The target is a bacterial blue (type 1) copper domain-containing protein.

Target sequence: MRKWVAAMAVWALACGGGEPGAGAESEPAGNRSETGTPAVTAGTGTVHEVRMLLTDDNKYVYRPASLTVKVGDTVRWLNVSGFPHNVAFYSDKIPDGAREFLDAVYQNDTAKLGPLSGRLMTQPNDTYEISFVGAPTGTYEYFCTPHEALGMIAALTVTQ

Starting binder sequence: QDFSVEEMRKAFEEIVRKSKIREVRVEYEFFKEAVKNGDIEKALEILRYNLKWLIKKYRKEKAQ

All structures and binding effects described here are inferred by computation, not observed in experiments.

What happens when the binder receives K18R in helix 1 and L51Y in helix 3? The starting design has no reliably modelled position on the target, so Lys18 and Leu51 have no assignable partners. Predicted binding is essentially unchanged. Tyr51 rests against target Met8 and Arg18 finds no lasting partner, apparently too little to anchor the binder. The starting design remains the parent sequence, the best so far and the basis for the next candidate.

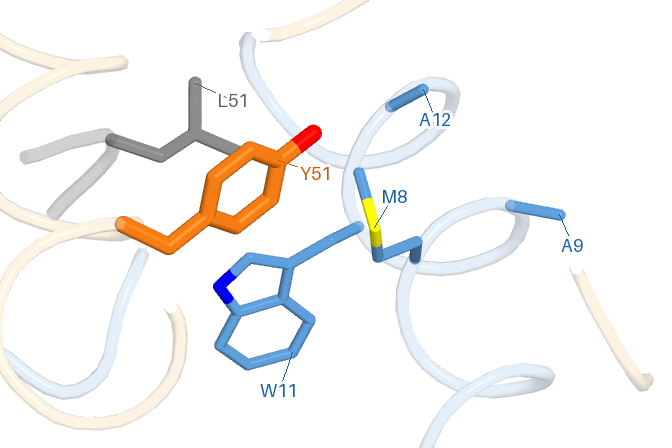
L51Y is shown with the old side chain in gray, the new one in orange, and target Met8, Ala9, Trp11 and Ala12 in blue. These views use one predicted model apiece and draw its polar contacts as dashes; the text goes by what most predictions agree on, which may be fewer bonds.

How does a candidate with E27R in helix 2 and Y49S in helix 3 fare? Neither original residue has defined contacts. Predicted affinity decreases, and the binder still has no dependable placement. Reversing a charge or removing an aromatic ring could each be responsible.

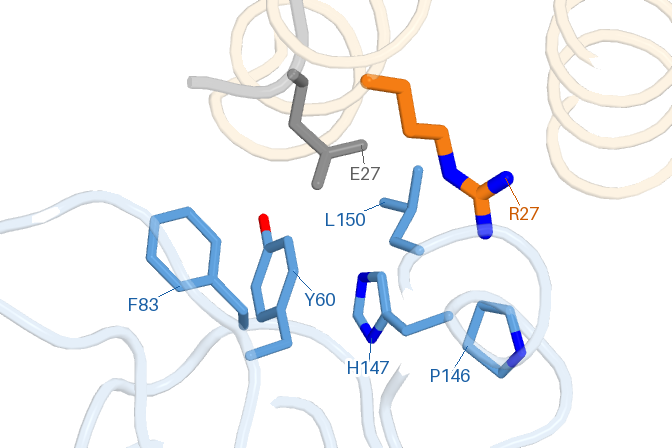
E27R is shown with target Tyr60, Phe83, Pro146, His147 and Leu150.

What follows from F3I, in the binder's opening loop, together with K42R in helix 3? The partners of Phe3 and Lys42 are unknown. The pair is predicted to be neutral. Ile3 touches target Val5 and Arg42 hydrogen-bonds to the backbone of target Pro146, but these contacts bring no net advantage.

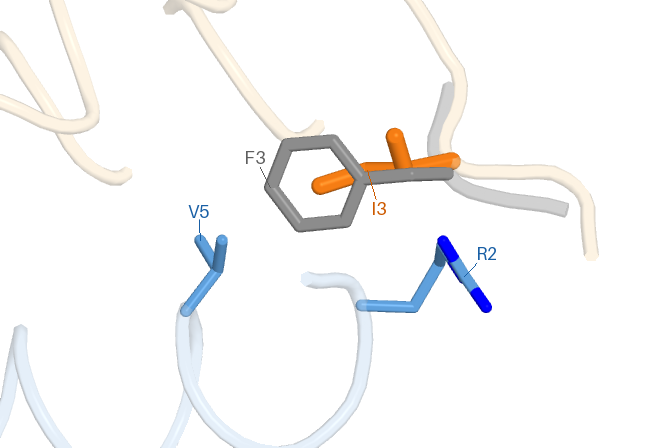
F3I appears beside target Arg2 and Val5, with the old binder overlaid on the new pose.

Suppose E27Y is paired with K52H in helix 3, again replacing residues without defined contacts: what is the effect? Predicted binding is reduced. No trustworthy arrangement emerges to explain why, although this is another candidate that gives up the binder's Glu27.

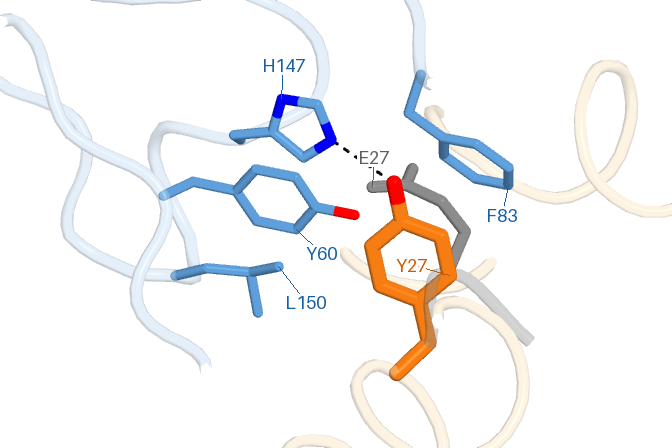
E27Y is drawn with target Tyr60, Phe83, His147 and Leu150.

What about changing two neighbors in helix 2, with V26Y and E27M? Val26 and Glu27 cannot be placed against the target in the parent sequence. The combination is predicted to be deleterious, and its binding mode is also unresolved. Arginine, tyrosine and methionine at binder position 27 have all accompanied a decline, which suggests that glutamate matters, though each came with a second change.

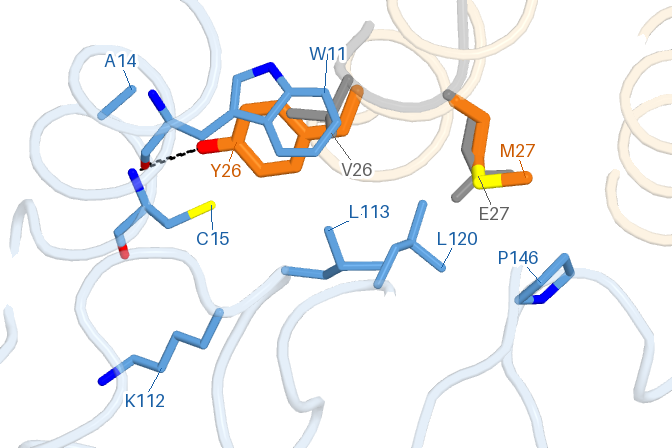
V26Y and E27M are shown with target residues including Trp11, Leu120 and Pro146, with the old binder overlaid on the new pose.

What does V26I do alone, adding one carbon to a valine with no established partner? Predicted binding stays about the same. Ile26 lies against target Leu54, Asn58 and Tyr60, but a little more hydrophobic surface seems insufficient in this setting, and the change is not kept.

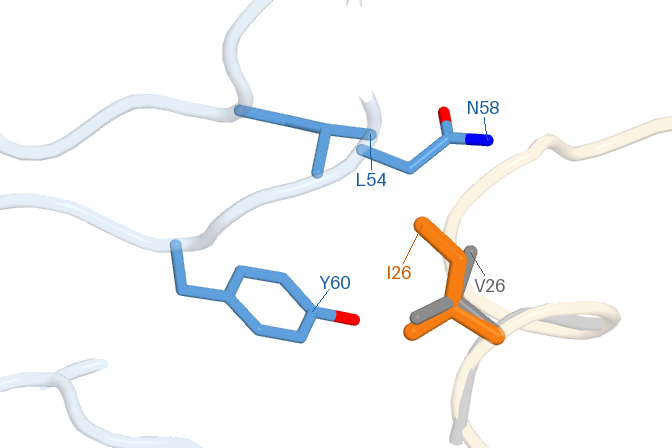
V26I is shown beside target Leu54, Asn58 and Tyr60.

How does the binder respond to A11R in helix 1 and I55V in helix 3? No contacts can be assigned to Ala11 or Ile55. These changes are predicted to be neutral. Arg11 meets target Ala9 and Val55 meets target Trp11, so once again touching the target's N-terminal stretch appears to offer little.

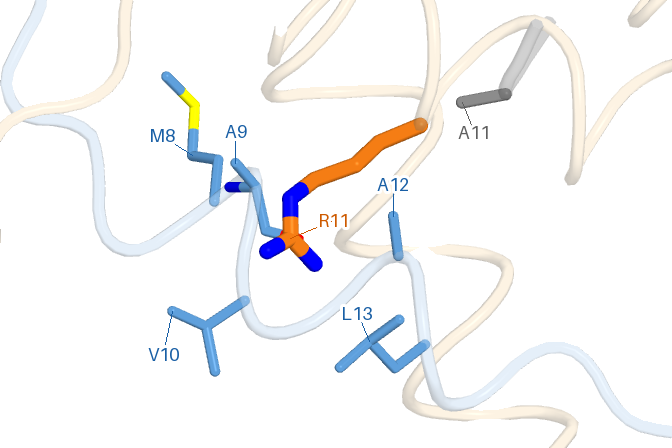
A11R is drawn with target Met8, Ala9, Val10, Ala12 and Leu13.

And if A11E is combined with L54Y in helix 3? Like Ala11, the binder's Leu54 has no defined partner. Predicted affinity holds roughly level. Tyr54 leans on target Phe83, while Glu11 makes no persistent contact. Position 11 has now accepted either charge, suggesting that it contributes little to recognition.

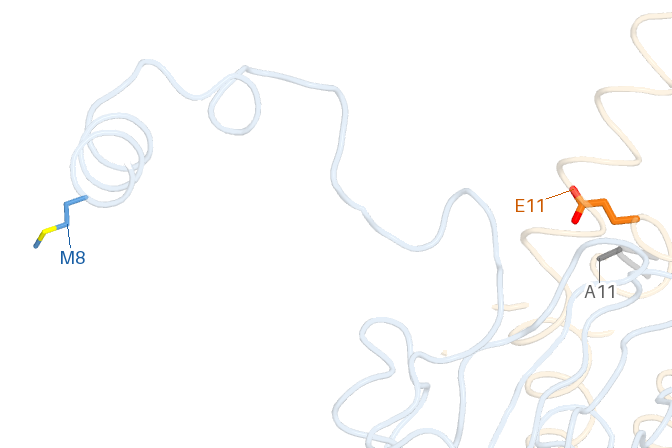
A11E is shown with target Met8.

What comes of making I46V and N50M, a turn apart in helix 3? Neither Ile46 nor Asn50 has an assignable contact. Predicted affinity increases greatly, and this candidate becomes the parent sequence. Met50 settles against target Phe83, whereas Val46 has no consistent partner. A flexible, nonpolar methionine plausibly suits an aromatic surface better than a polar asparagine does, but the two changes come together and neither can take sole credit.

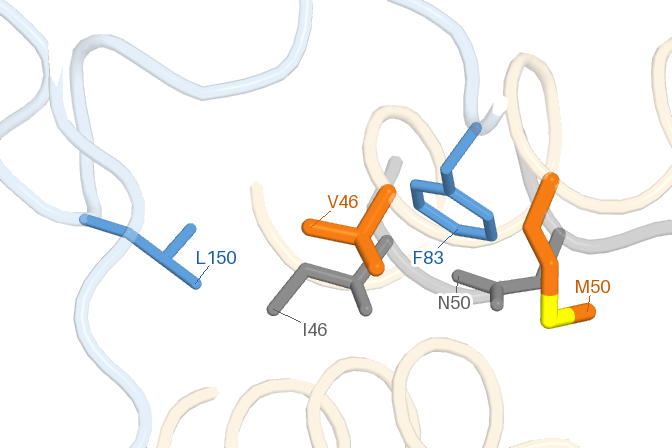
N50M and I46V are shown with target Phe83 and Leu150.

What is the effect of R22T in helix 2 with Y58S in helix 3? In the new parent sequence, Arg22 touches target Leu54 and hydrogen-bonds to target Asn58 and the backbone of Thr55. Binder Tyr58 rests on target Cys15 and hydrogen-bonds to its backbone. The changes are predicted to diminish binding sharply, and the binder can no longer be placed reliably. Threonine and serine are probably too short to reach the same partners, though which loss matters more is unclear.

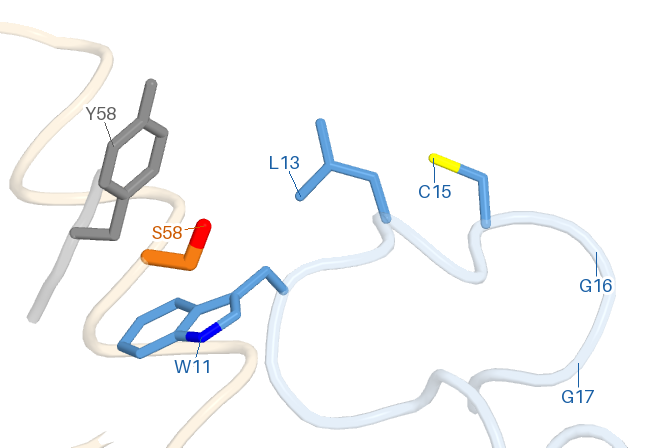
Y58S is drawn with target Trp11, Leu13, Cys15, Gly16 and Gly17.

How does V26I perform on this parent sequence, joined by A43Y in helix 3? Val26 touches target Leu54, Asn58 and Tyr60, while Ala43 has no stable contact. Predicted binding is improved, and both changes are carried forward.

Ile26 keeps the same partners, and Tyr43 reaches target Ala149. The binder shifts, bringing Val46 against target Pro146 and Met50 against target Pro84 and Pro146. Binder Phe3 and Ile15 leave target Ala6 and Leu13, and a backbone hydrogen bond between binder Glu23 and target Tyr60 disappears. Fuller nonpolar packing probably outweighs these losses. V26I alone was neutral, but in a different background, so the gain cannot be assigned to Tyr43 alone.

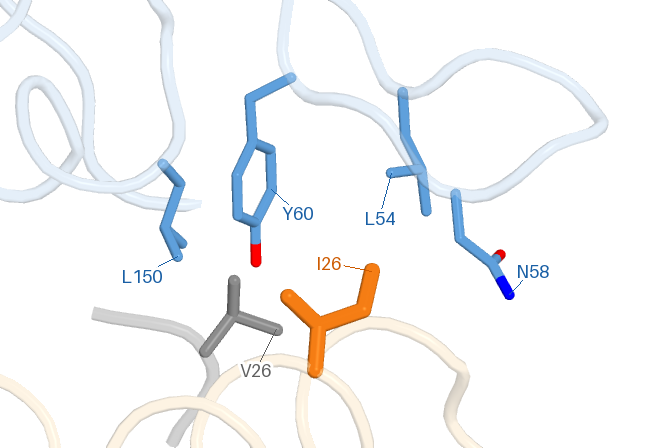
V26I is shown with target Leu54, Asn58, Tyr60 and Leu150.

What happens with E27D in helix 2 and E45K in helix 3? Glu27 hydrogen-bonds to target Tyr60 and His147 and lies against Phe83, while Glu45 touches target Met8. Predicted affinity decreases steeply. Asp27 retains those partners, but Lys45 has no steady one. The binder moves, regaining the backbone hydrogen bond between its Glu23 and target Tyr60 and bringing its Trp53 to target Thr122. The shorter acid may pull it into a poorer fit, or the charge reversal may be costly; the contacts do not settle this.

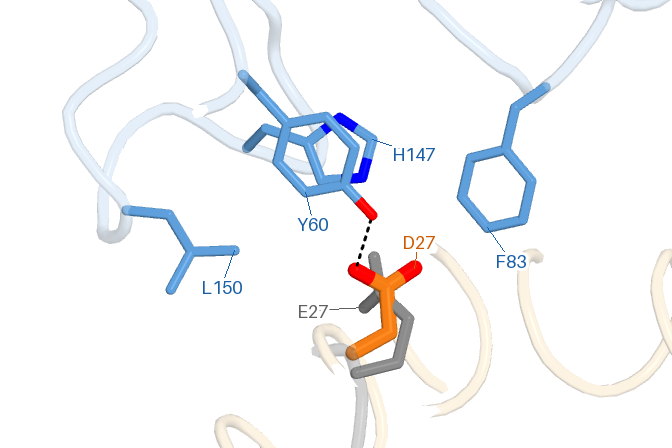
E27D is drawn with target Tyr60, Phe83, His147 and Leu150.

What does I15L do in helix 1, where Ile15 now has no lasting contact with the target? It is predicted to be beneficial and joins the parent sequence. Leu15 has no lasting contact either, but the binder repositions so that its Met50 also touches target His147. The effect seems indirect, perhaps arising from leucine's stronger helix preference or from altered packing between the binder's helices.

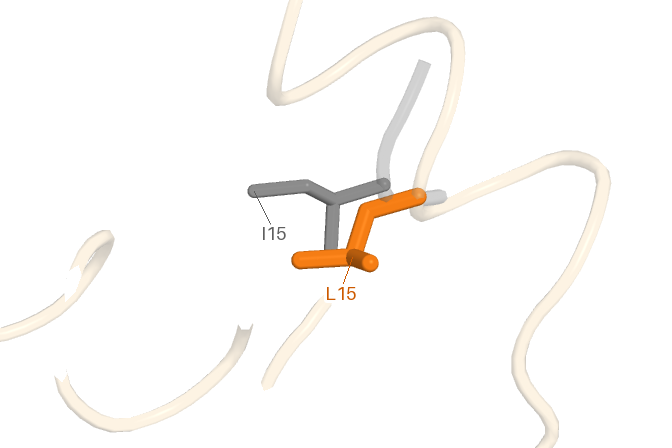
I15L is shown with no target residue near enough to be drawn.

How does a candidate carrying E23K in helix 2 and V46A in helix 3 compare? Glu23 lies across target Leu54, Tyr60 and Phe83, and Val46 touches target Trp4 and Pro146. Predicted binding is greatly reduced, and no dependable binding mode remains. A reversed charge within the interface could be responsible, as could the loss of nonpolar bulk at position 46.

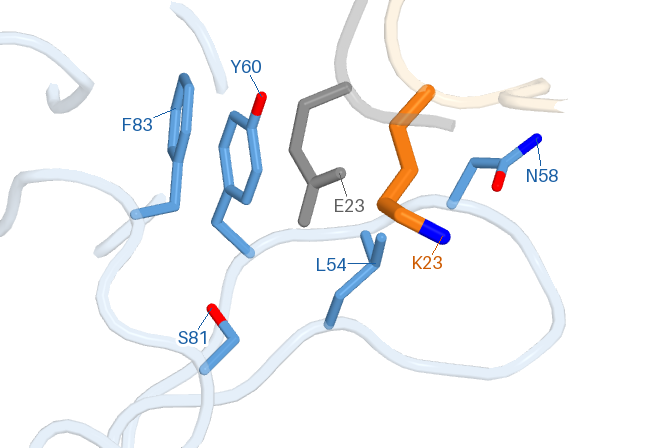
E23K is overlaid on the earlier design's pose, with target Leu54, Asn58, Tyr60, Ser81 and Phe83.

What does E27D do by itself? Glu27 still hydrogen-bonds to target Tyr60 and His147 and rests on Phe83. The change is predicted to be strongly deleterious. Asp27 keeps only the bond to Tyr60, and as the binder shifts, its Met50 also loses target His147. Since the charge is preserved, reach is the likely issue. Both Asp27 candidates shift and fare poorly, even though one retains the contacts, suggesting that glutamate's extra methylene lets it bond while the rest of the interface stays well seated.

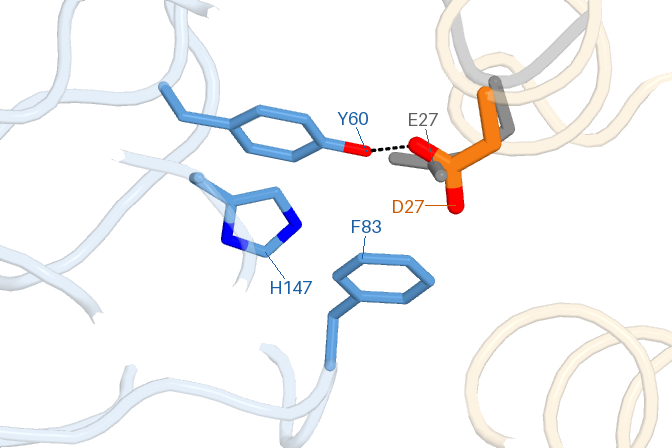
E27D is shown beside target Tyr60, Phe83 and His147.

What results from introducing two isoleucines, through E23I and M50I? Glu23 contacts target Leu54, Tyr60 and Phe83, while Met50 spans target Phe83, Pro84, Pro146 and His147. The pair is predicted to diminish binding substantially. In a shifted arrangement, Ile23 keeps target Tyr60 and Phe83, and Ile50 keeps only Pro146. Short, branched isoleucine probably cannot follow this surface as methionine does, although the change at position 23 may share the blame.

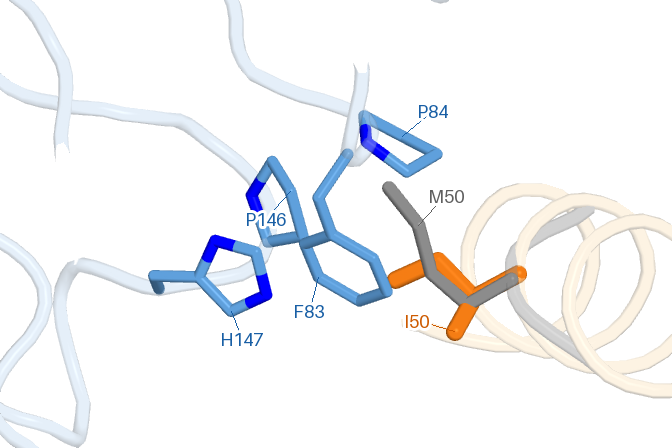
M50I appears with target Phe83, Pro84, Pro146 and His147, with the old binder overlaid on the new pose.

What if E23K is paired with Y43W in helix 3? Glu23 sits against target Leu54, Tyr60 and Phe83, and Tyr43 against target Ala149. Predicted affinity decreases markedly, and the binder's placement becomes uncertain. Both E23K candidates behave this way, which points toward lysine being poorly tolerated there, but the bulkier tryptophan may also interfere.

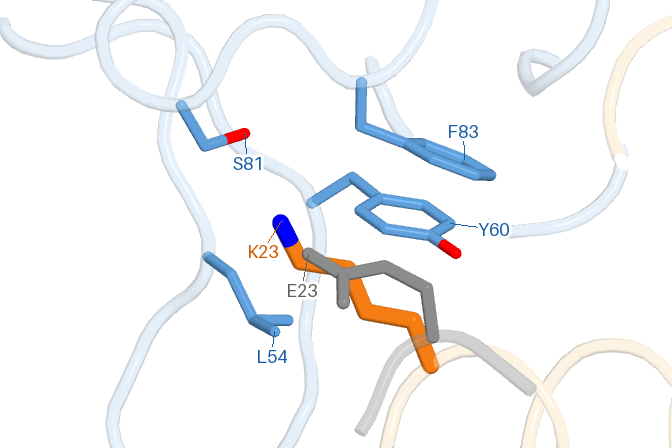
E23K is overlaid on the earlier design's pose, with target Leu54, Tyr60, Ser81 and Phe83.

The best design overall carries I15L, V26I, A43Y, I46V and N50M. Its predicted binding is far better than that of the starting design, and its interface is modelled with confidence.

Final binder sequence: QDFSVEEMRKAFEELVRKSKIREVRIEYEFFKEAVKNGDIEKYLEVLRYMLKWLIKKYRKEKAQ

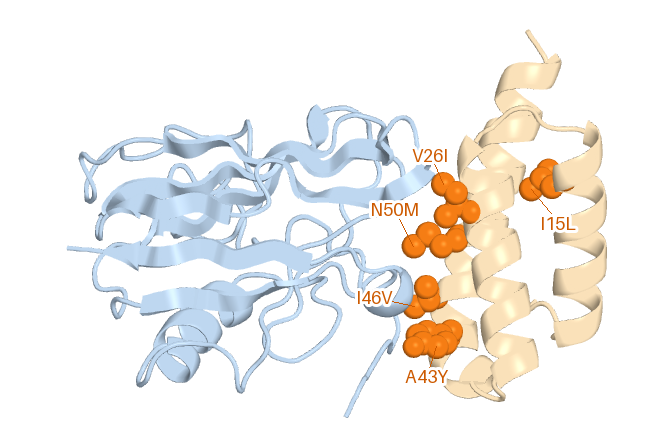
The whole final complex is shown with the target in pale blue, the binder in pale orange, and the side chains that differ from the start as orange spheres.

The predictions favor a binder whose helices 2 and 3 cover the largely nonpolar target surface around Tyr60, Phe83, Pro84, Pro146 and His147. On helix 2, the clearest preference is for glutamate at position 27, long enough to hydrogen-bond to target Tyr60 and His147 while lying on Phe83. A long hydrogen-bond donor, Arg22, reaches target Thr55 and Asn58. Glu23 and the aliphatic Ile26 cover target Leu54 and Tyr60, and Phe30 meets target Ala149 and Leu150.

On helix 3, the predictions favor a long, flexible, nonpolar side chain at position 50, alongside Val46 against target Trp4 and Pro146 and the aromatic Tyr43 against target Ala149, though these preferences rest on paired changes. Binder Tyr49, Trp53 and Leu54 extend the packing around target Phe83 and Pro84, and Glu45 touches target Trp4. Away from the interface, leucine is favored over isoleucine at binder position 15.

Above all, the predictions argue against shortening or replacing Glu27. With less certainty, they disfavor lysine at binder positions 23 and 45, isoleucine at 23 and 50, and trimming Arg22, Val46, Tyr49 or Tyr58 to small side chains.